# An antibody Fv against VP5, mutation by mutation

Let us begin with an arginine. It sat on a helix of our target, VP5, where both antibody chains met it: a heavy-chain phenylalanine lay against it, and the light-chain backbone hydrogen-bonded to it.

Here is the target: MKNIYAIRDLKTNYGNPVCDINDDAAKRGFMMAVEYGQNELSKMPQDFELVKIGTFDEDTGEIVPCVMEIIITGFECLRLISREENSNAEK

And here is the starting Fv: VH: QVQLVQSGSELKKPGASVKVSCKASGYTFTKFDIHWVRQAPGQGLEWMGWIDTDTDTPTYADDFKGRFVFSLDTSVSTAYLQISSLKAEDTAVYYCARSRRGSFSLSYWGQGTLVTVSS VL: DIVMTQSPLSLPVTPGEPASISCKSSQSIYSSFSKKNYLAWYLQKPGQSPQLLIYWASNRASGVPDRFSGSGSGTDFTLKISRVEAEDVGVYYCKQDRSISAFGQGTKLEIK

Predicted complex (target, then binder):
């Protein structure tokens, strides 16, 4: 059983849905994309949020939609990450 | 410069408790997370879990749910590992290590704390 | 849970020769969001704390010699040392960071 997530662009629509293991894994992936990406998400995180939209059963192929749940906003990601160059040869 | 300095070795009897400290310096403590890693004598590394230093929220690996408690004192930039009801099998070196949020790569490690549990 | 399996567990090497260590995960550790494989390699030299060698499968950590290289994606990963030196002795661990975290069992590199 996997969860289905999408990146919601608050100014347009949803990106392609993807499966991920759980909320924590998807959240960390989104945070890393905000911090280290080279795209609109990384440059304008306040316009985006990570949402959960359903589940996928790997054994049966069944997709079950859920009431959309915001996992984390791009704005919240900016609060949580550090972009200071000199603290950080570290990744 | 980032440093994690751990408390000294401990010798305990079964049934006792121990609290290992990990004092951080050289960075803003609540901007990075702390992980705990165990290594029993002659054995490999075991990831025990981590604590979110912003929300004071621990997460434990399955084998460490129960007698192991992670905590913080942010006023002194210190993380703690407490082990209750000590067993002989808890004899190990316990490491703290720091990661960035989102990334669990452990670039900075404490020197380790040997906890010996013997009857 | 994601299980990490290393091979070999013991690796005797003649100085100056290459070495290769395999790490396999029970499921993919690639993130479609970050586009990274969450695989790190650590070295623990005798009597020392572990040190990070490689992060994101192939990126060398600061100060790590370029004779160390990481490769792989998805479930299959490799650490290579192009020319083993005496100072490379120790235990090498892979670690997945995709679903919380877990180490492999370790590979003890020895000079023969």
């Amino acid at each position: 059983m996997k969860n289905i997530y999408a990146i919601r662009d608050l100014k347009t629509n949803y990106g392609n849905p993807v499966c991920d293991i759980n909320d924590d894994a998807a959240k960390r992936g989104f945070m890393m994309a905000v911090e280290y990406g080279q795209n609109e998400l990384s440059k304008m995180p306040q316009d985006f949020e990570l949402v959960k939209i359903g589940t996928f059963d790997e054994d049966t192929g069944e997709i079950v939609p859920c009431v959309m749940e915001i996992i984390i906003t791009g704005f919240e990601c900016l609060r949580l990450i550090s972009r200071e160059e000199n603290s950080n040869a570290e990744k | 410069q980032v440093q994690l300095v751990q408390s000294g070795s401990e010798l305990k009897k079964p049934g006792a408790s121990v609290k290992v400290s990990c004092k951080a310096s050289g960075y803003t403590f609540t901007k990075f997370d702390i992980h705990w890693v165990r290594q029993a004598p002659g054995q490999g590394l075991e990831w025990m879990g981590w604590i979110d230093t912003d929300t004071d929220t621990p997460t434990y690996a399955d084998d460490f749910k129960g007698r192991f408690v992670f905590s913080l004192d942010t006023s002194v930039s210190t993380a703690y590992l407490q082990i209750s009801s000590l067993k002989a099998e808890d004899t190990a070196v316990y490491y703290c290590a720091r990661s960035r949020r989102g990334s669990f790569s452990l670039s900075y490690w404490g020197q380790g704390t040997l906890v010996t549990v013997s009857s | 849970d994601i299980v990490m399996t290393q091979s070999p567990l013991s690796l005797p090497v003649t100085p100056g020769e290459p070495a290769s260590i395999s790490c396999k995960s029970s499921q993919s550790i690639y993130s479609s969001f970050s586009k990274k494989n969450y695989l790190a390699w650590y070295l623990q030299k005798p009597g020392q704390s572990p040190q990070l060698l490689i992060y994101w499968a192939s990126n060398r950590a600061s100060g790590v010699p370029d004779r160390f290289s990481g490769s792989g994606s998805g479930t299959d990963f490799t650490l290579k040392i192009s020319r083993v030196e005496a100072e490379d002795v120790g235990v090498y661990y892979c670690k997945q960071d995709r679903s919380i975290s877990a180490f492999g069992q370790g590979t003890k590199l020895e000079i023969k």

Every structure and outcome you will hear about was computed from a predicted interface, and none was measured. H: and L: mark the antibody's heavy and light chains, each numbered sequentially, while unprefixed residues, like our arginine, Arg28, belong to VP5. Each candidate was built on the best design so far, which I will call the template.

## H:p.Phe32Val

H:Phe32, in CDR-H1, only grazed Glu90. When H:p.Phe32Val was assessed, the binder was predicted to underperform the template by far. No reliable binding pose emerged. So faint a contact did not explain the loss, though the ring may have supported neighbouring loops.

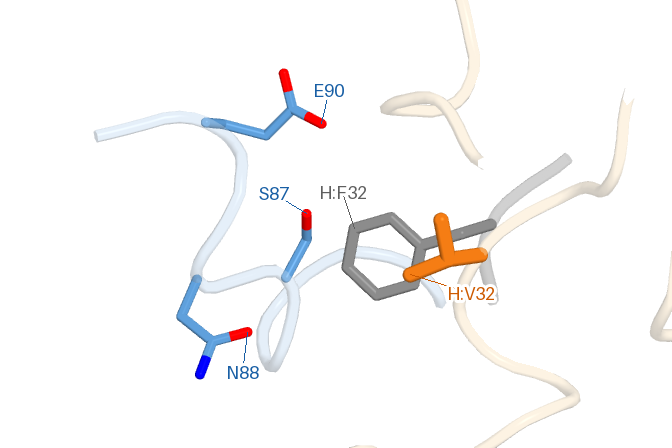
H:p.Phe32Val near Ser87, Asn88 and Glu90, with the old side chain gray, the new one orange and target residues blue. These views use one predicted model apiece and draw its polar contacts as dashes; the description keeps to bonds found in a majority of the models.

## H:p.Arg101Trp and L:p.Arg98Tyr

H:Arg101, in CDR-H3, rested on Leu80. L:Arg98, in CDR-L3, formed a salt bridge with Asp20, touched Ile21 and made a backbone hydrogen bond to Arg28. Under these two mutations, predicted binding was severely impaired. The complex could not be modelled with confidence. Tyrosine could not supply the charge for Asp20, and tryptophan may have been too bulky, but we could not separate the two.

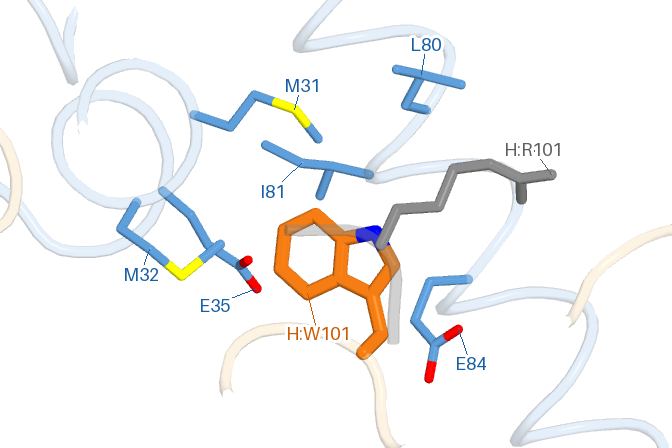
H:p.Arg101Trp near Met31, Met32, Glu35 and Leu80.

## L:p.Phe33Lys

L:Phe33, in CDR-L1, nestled among Ile7, Val18, Ala26, Gly29 and Leu50. We examined binding for L:p.Phe33Lys, and the computed result was a large loss relative to the template. The variant had no dependable pose, probably because burying a charge in so nonpolar a pocket is costly.

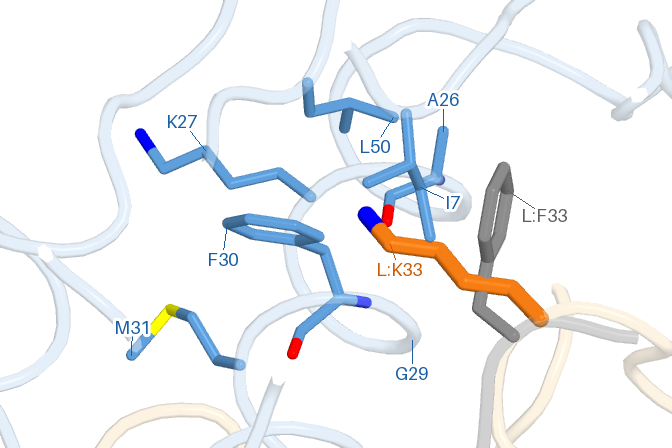
L:p.Phe33Lys laid onto the template's pose, near Ile7, Ala26, Gly29 and Leu50.

## L:p.Tyr55Phe

The framework residue L:Tyr55 leaned against Lys91. Predicted binding strength for L:p.Tyr55Phe seemed level with the template, which stayed in place. Phenylalanine kept the contact, suggesting that the hydroxyl was dispensable. Elsewhere, H:Gly102 gained a backbone hydrogen bond to Arg28, while light-chain contacts with Val18 and Ile21 slipped away.

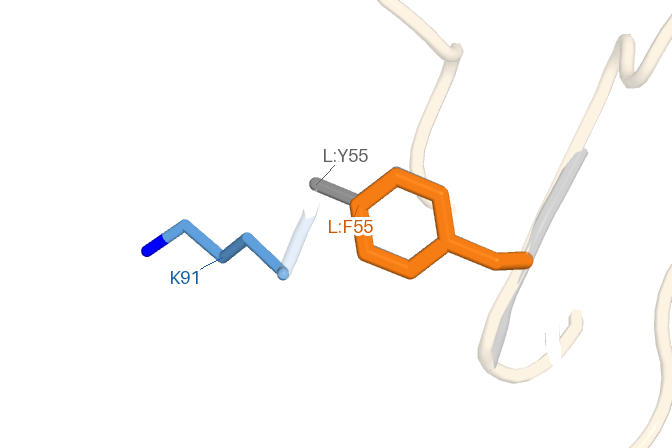
L:p.Tyr55Phe beside Lys91.

## L:p.Trp56Asp

L:Trp56, in CDR-L2, covered Met32, Tyr36 and Lys91. The L:p.Trp56Asp mutant was classed as affinity-reducing in the prediction. Its placement on VP5 was uncertain. A small, charged side chain presumably could not replace a broad ring against methionine and tyrosine, even with a lysine nearby.

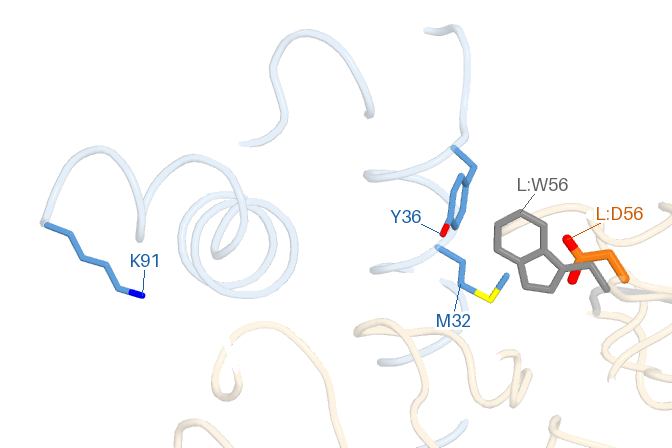
L:p.Trp56Asp near Met32, Tyr36 and Lys91.

## H:p.Phe32Ile, H:p.Asp54Ile and H:p.Phe104Leu

H:Phe32 brushed Glu90, H:Asp54 in CDR-H2 made a salt bridge with Arg79, and H:Phe104 in CDR-H3 lay against Arg28. Assessed with all three mutations, the binder fell far short of the template in the prediction. No trustworthy pose was found. The earlier valine result made H:p.Phe32Ile a suspect, since both residues are beta-branched, but the other mutations could have contributed.

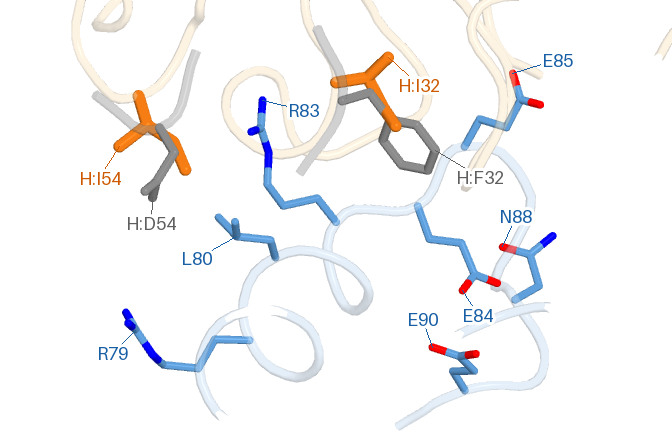
H:p.Phe32Ile and H:p.Asp54Ile near Arg79, Leu80, Asn88 and Glu90.

## L:p.Ser31Tyr

L:Ser31, in CDR-L1, made only glancing contact with Gly29. Modelled binding under L:p.Ser31Tyr was greatly impaired. The docking became unreliable. My inference is that a large ring had no room where this loop approached the helix.

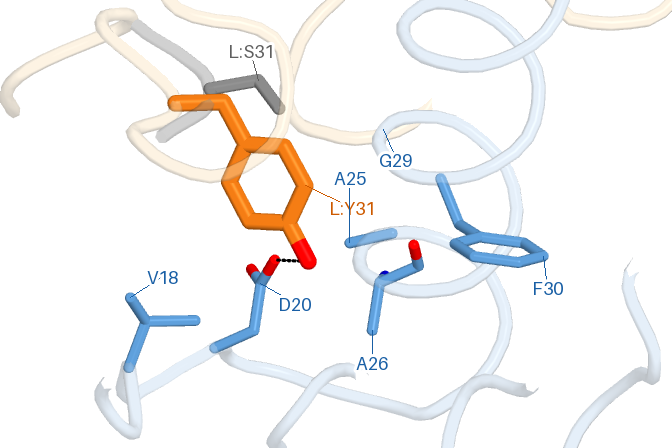
L:p.Ser31Tyr near Val18, Asp20, Ala25, Ala26 and Gly29.

## H:p.Asp54Glu and H:p.Phe104Tyr

Again, H:Asp54 paired with Arg79, and H:Phe104 met Arg28. We examined binding for this double mutant, and the prediction was a loss relative to the template. It settled into no convincing pose. Both mutations were conservative, adding a methylene and a hydroxyl respectively, and the contacts did not tell us which was responsible.

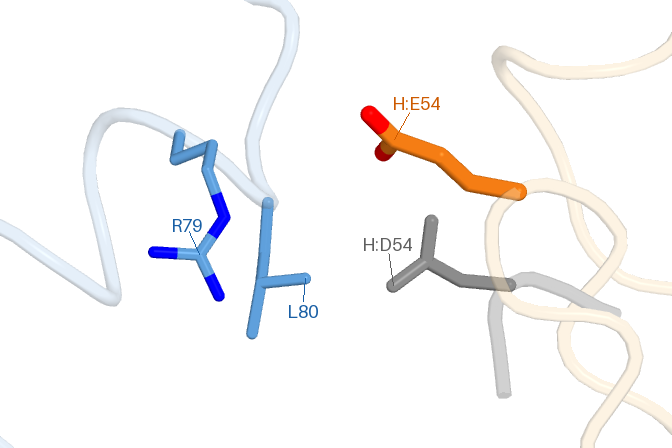
H:p.Asp54Glu beside Arg79 and Leu80.

## H:p.Arg100Leu

H:Arg100, in CDR-H3, formed a salt bridge with Glu35, hydrogen-bonded to Tyr36, and lay along Glu90 and Lys91. Computed binding strength for H:p.Arg100Leu seemed far lower than for the template. We had no firm pose to inspect, but leucine offers neither charge nor side-chain hydrogen bonds, which likely left this polar patch without a partner.

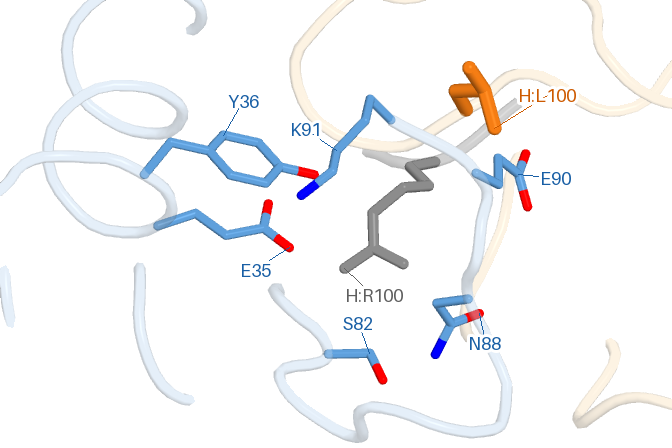
H:p.Arg100Leu laid onto the template's pose, near Glu35, Tyr36, Glu90 and Lys91.

## H:p.Tyr108Asp and L:p.Arg98Lys

H:Tyr108, in CDR-H3, touched Glu90, while L:Arg98 engaged Asp20, Ile21 and Arg28. This mutant was classed as affinity-neutral by prediction, so the starting design remained the template. L:Lys98 preserved the arginine's interactions, suggesting that either positive side chain suited Asp20. H:Asp108 found no lasting contact. Meanwhile, L:Phe33 reached Tyr5, and H:Arg100 lost touch with Lys91.

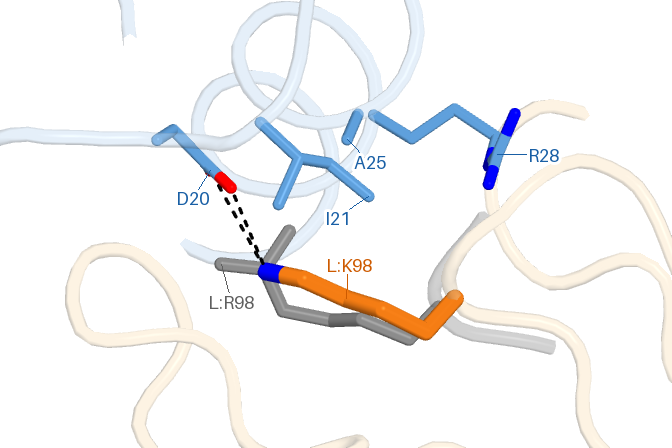
L:p.Arg98Lys near Asp20, Ile21, Ala25 and Arg28.

## H:p.Ser107Lys and L:p.Tyr38Met

H:Ser107, in CDR-H3, sat against Glu90, and L:Tyr38, in CDR-L1, against Met32. When the pair was assessed, the binder was predicted to outperform the template by a wide margin, and both mutations were carried forward.

Each new residue kept its predecessor's partner. In CDR-H1, H:Lys31 gained a hydrogen bond to the Arg79 backbone, and both it and H:Phe32 now touched Ser82. Lysine may have suited the acidic Glu90, though no salt bridge appeared, and flexible methionine may have fitted Met32 more closely. Neither could claim the credit alone.

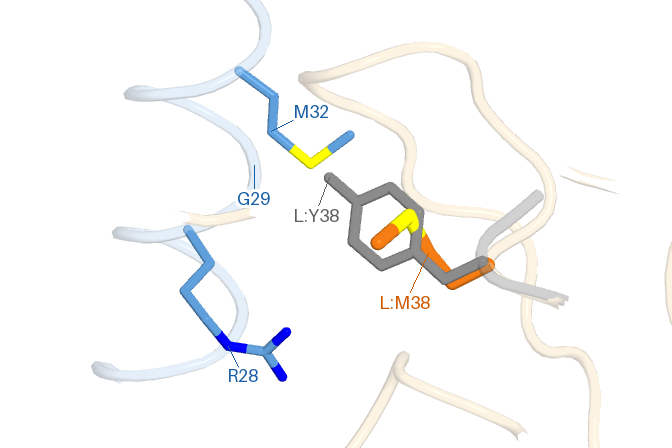
L:p.Tyr38Met near Arg28, Gly29 and Met32.

## H:p.Phe32Leu, H:p.Ser105Gly and L:p.Phe33Leu

In the new template, H:Phe32 met Ser82, H:Ser105 in CDR-H3 skimmed Glu90, and L:Phe33 filled its pocket as far as Tyr5. Under these mutations, predicted binding was impaired.

H:Leu32 still met Ser82, H:Gly105 had no stable contact, and L:Leu33 held the pocket except for Tyr5. Hydrogen bonds from H:Thr28 to Glu84 and from the L:Arg98 backbone to Arg28 disappeared. Smaller side chains may have loosened the fit, though no single cause was isolated.

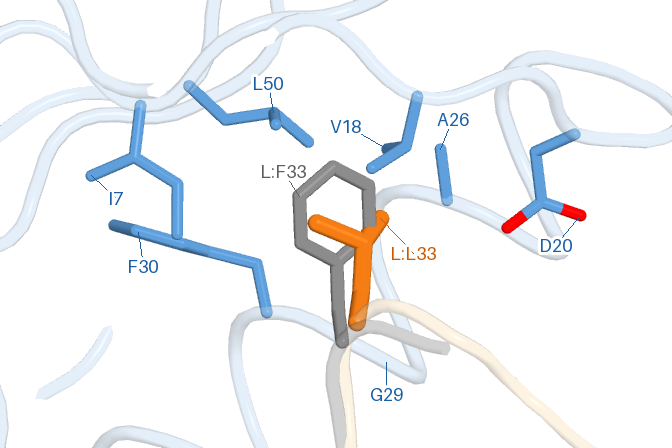
L:p.Phe33Leu among Ile7, Val18, Ala26, Gly29 and Leu50.

## H:p.Arg101Lys, L:p.Ser34Ile and L:p.Met38Lys

H:Arg101 now spanned Met31 and Leu80. In CDR-L1, L:Ser34 touched Gly29 and Met32, and L:Met38 also touched Met32. We examined binding for the triple mutant, and the modelled result was a loss against the template.

H:Lys101 retained only Met31, and L:Ile34 traded Gly29 for Ala33. L:Lys38 put a positive charge close to Arg28, which lost its hydrogen bond from the L:Asp97 backbone. Repulsion was a plausible culprit, although the other mutations may have shared the blame.

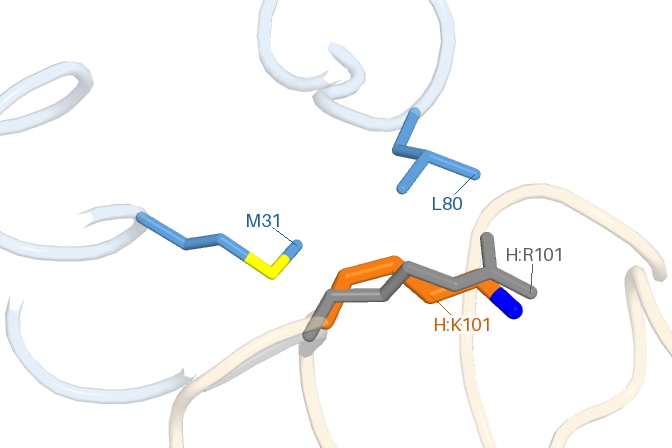
H:p.Arg101Lys beside Met31 and Leu80.

## H:p.Arg101Ala, L:p.Ser32Pro and L:p.Ile100Phe

H:Arg101 lay across Met31 and Leu80. L:Ser32 in CDR-L1 scarcely reached Val18, and L:Ile100 in CDR-L3 grazed Asp24 and Arg28. Predicted binding strength for this variant seemed higher than for the template, and all three mutations were kept.

H:Ala101 retained Leu80, L:Pro32 settled against Val18 and Asp20, and L:Phe100 lightly touched Asn22, Asp24 and Arg28. L:Ser99 gained a hydrogen bond to Asn22. H:Lys31 let go of Ser82, but an unfavourable approach between H:Asp54 and Glu76 also vanished. Proline may have steadied its loop, and alanine removed a charge from nonpolar surroundings, yet the gain belonged to the set.

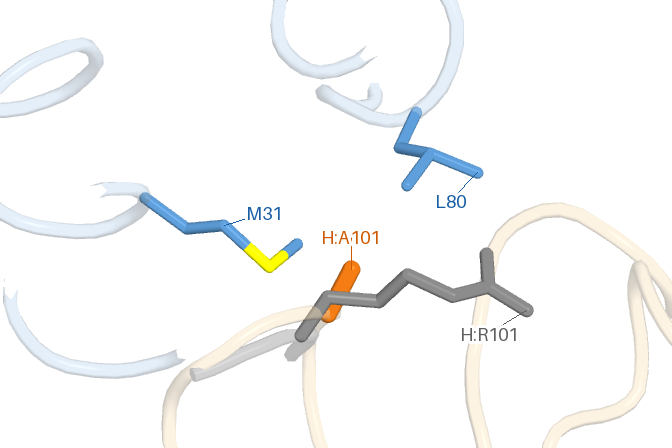
H:p.Arg101Ala beside Met31 and Leu80.

## H:p.Lys107Tyr

H:Lys107 ran along Ala89 and Glu90. The H:p.Lys107Tyr mutant was classed as affinity-enhancing in the prediction and became the template.

Tyrosine lay against Glu90 and Lys91. H:Arg98 gained a hydrogen bond to the Lys91 backbone, and H:Arg100 picked up Ala89 and Lys91. Here one mutation stood alone, so a positive charge was apparently unnecessary at this position. The ring probably gave the end of the target chain a better surface to rest on.

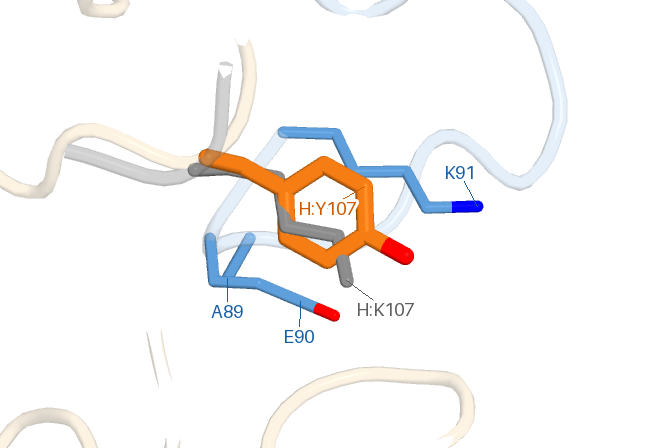
H:p.Lys107Tyr near Ala89, Glu90 and Lys91.

## H:p.Asp54Lys

H:Asp54 formed its salt bridge with Arg79 and also touched Leu80. When H:p.Asp54Lys was assessed, the binder was predicted to perform like the template, so aspartate stayed.

Lysine lay against both residues without the salt bridge, while H:Ala101 gained Ile81 and H:Ser103 gained Met32. Either the bridge contributed little or the new contacts made up for it. That cautioned against blaming this position for the earlier combined losses.

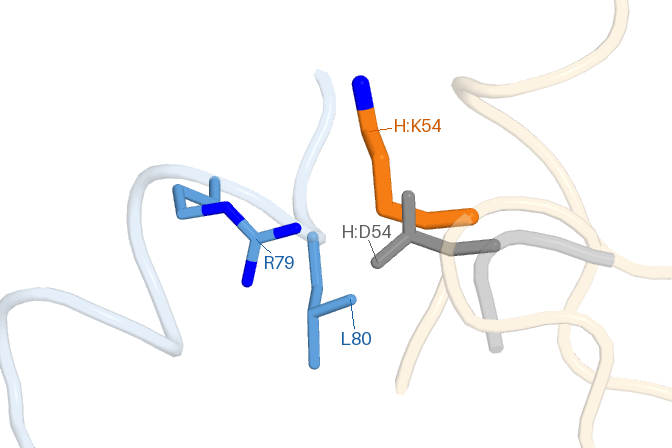
H:p.Asp54Lys beside Arg79 and Leu80.

## What VP5 asked of a binder

The best design carried H:p.Arg101Ala, H:p.Ser107Tyr, L:p.Ser32Pro, L:p.Tyr38Met and L:p.Ile100Phe. It was predicted to bind far better than the starting Fv, with a confidently modelled interface.

Here is its sequence: VH: QVQLVQSGSELKKPGASVKVSCKASGYTFTKFDIHWVRQAPGQGLEWMGWIDTDTDTPTYADDFKGRFVFSLDTSVSTAYLQISSLKAEDTAVYYCARSRAGSFSLYYWGQGTLVTVSS VL: DIVMTQSPLSLPVTPGEPASISCKSSQSIYSPFSKKNMLAWYLQKPGQSPQLLIYWASNRASGVPDRFSGSGSGTDFTLKISRVEAEDVGVYYCKQDRSFSAFGQGTKLEIK

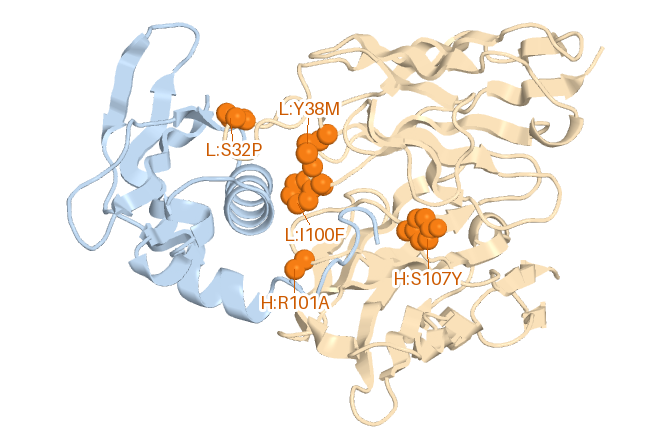
The final complex, with VP5 pale blue, the Fv pale orange and the side chains that differ from the start as orange spheres.

So what did the predictions favour? They favoured aromatic rings at L:Phe33, in the pocket around Ile7, Val18 and Leu50, and at L:Trp56, over Met32 and Tyr36. They favoured H:Arg100 facing Glu35, arginine or lysine at L:98 facing Asp20, and tyrosine at H:107 against Glu90 and Lys91. H:Phe32 was best left alone, despite its modest contacts.

Our opening residue, Arg28, was held by H:Phe104 and by backbone hydrogen bonds from CDR-H3 and CDR-L3. L:Met38, L:Pro32, L:Phe100 and H:Ala101 were favoured only in combination, while L:55 tolerated phenylalanine and H:54 tolerated a charge reversal.

The predictions argued against charges in place of the light-chain rings at L:33 and L:56, a bulky residue at L:31, a nonpolar one at H:100 and, more tentatively, a positive charge at L:38 beside Arg28.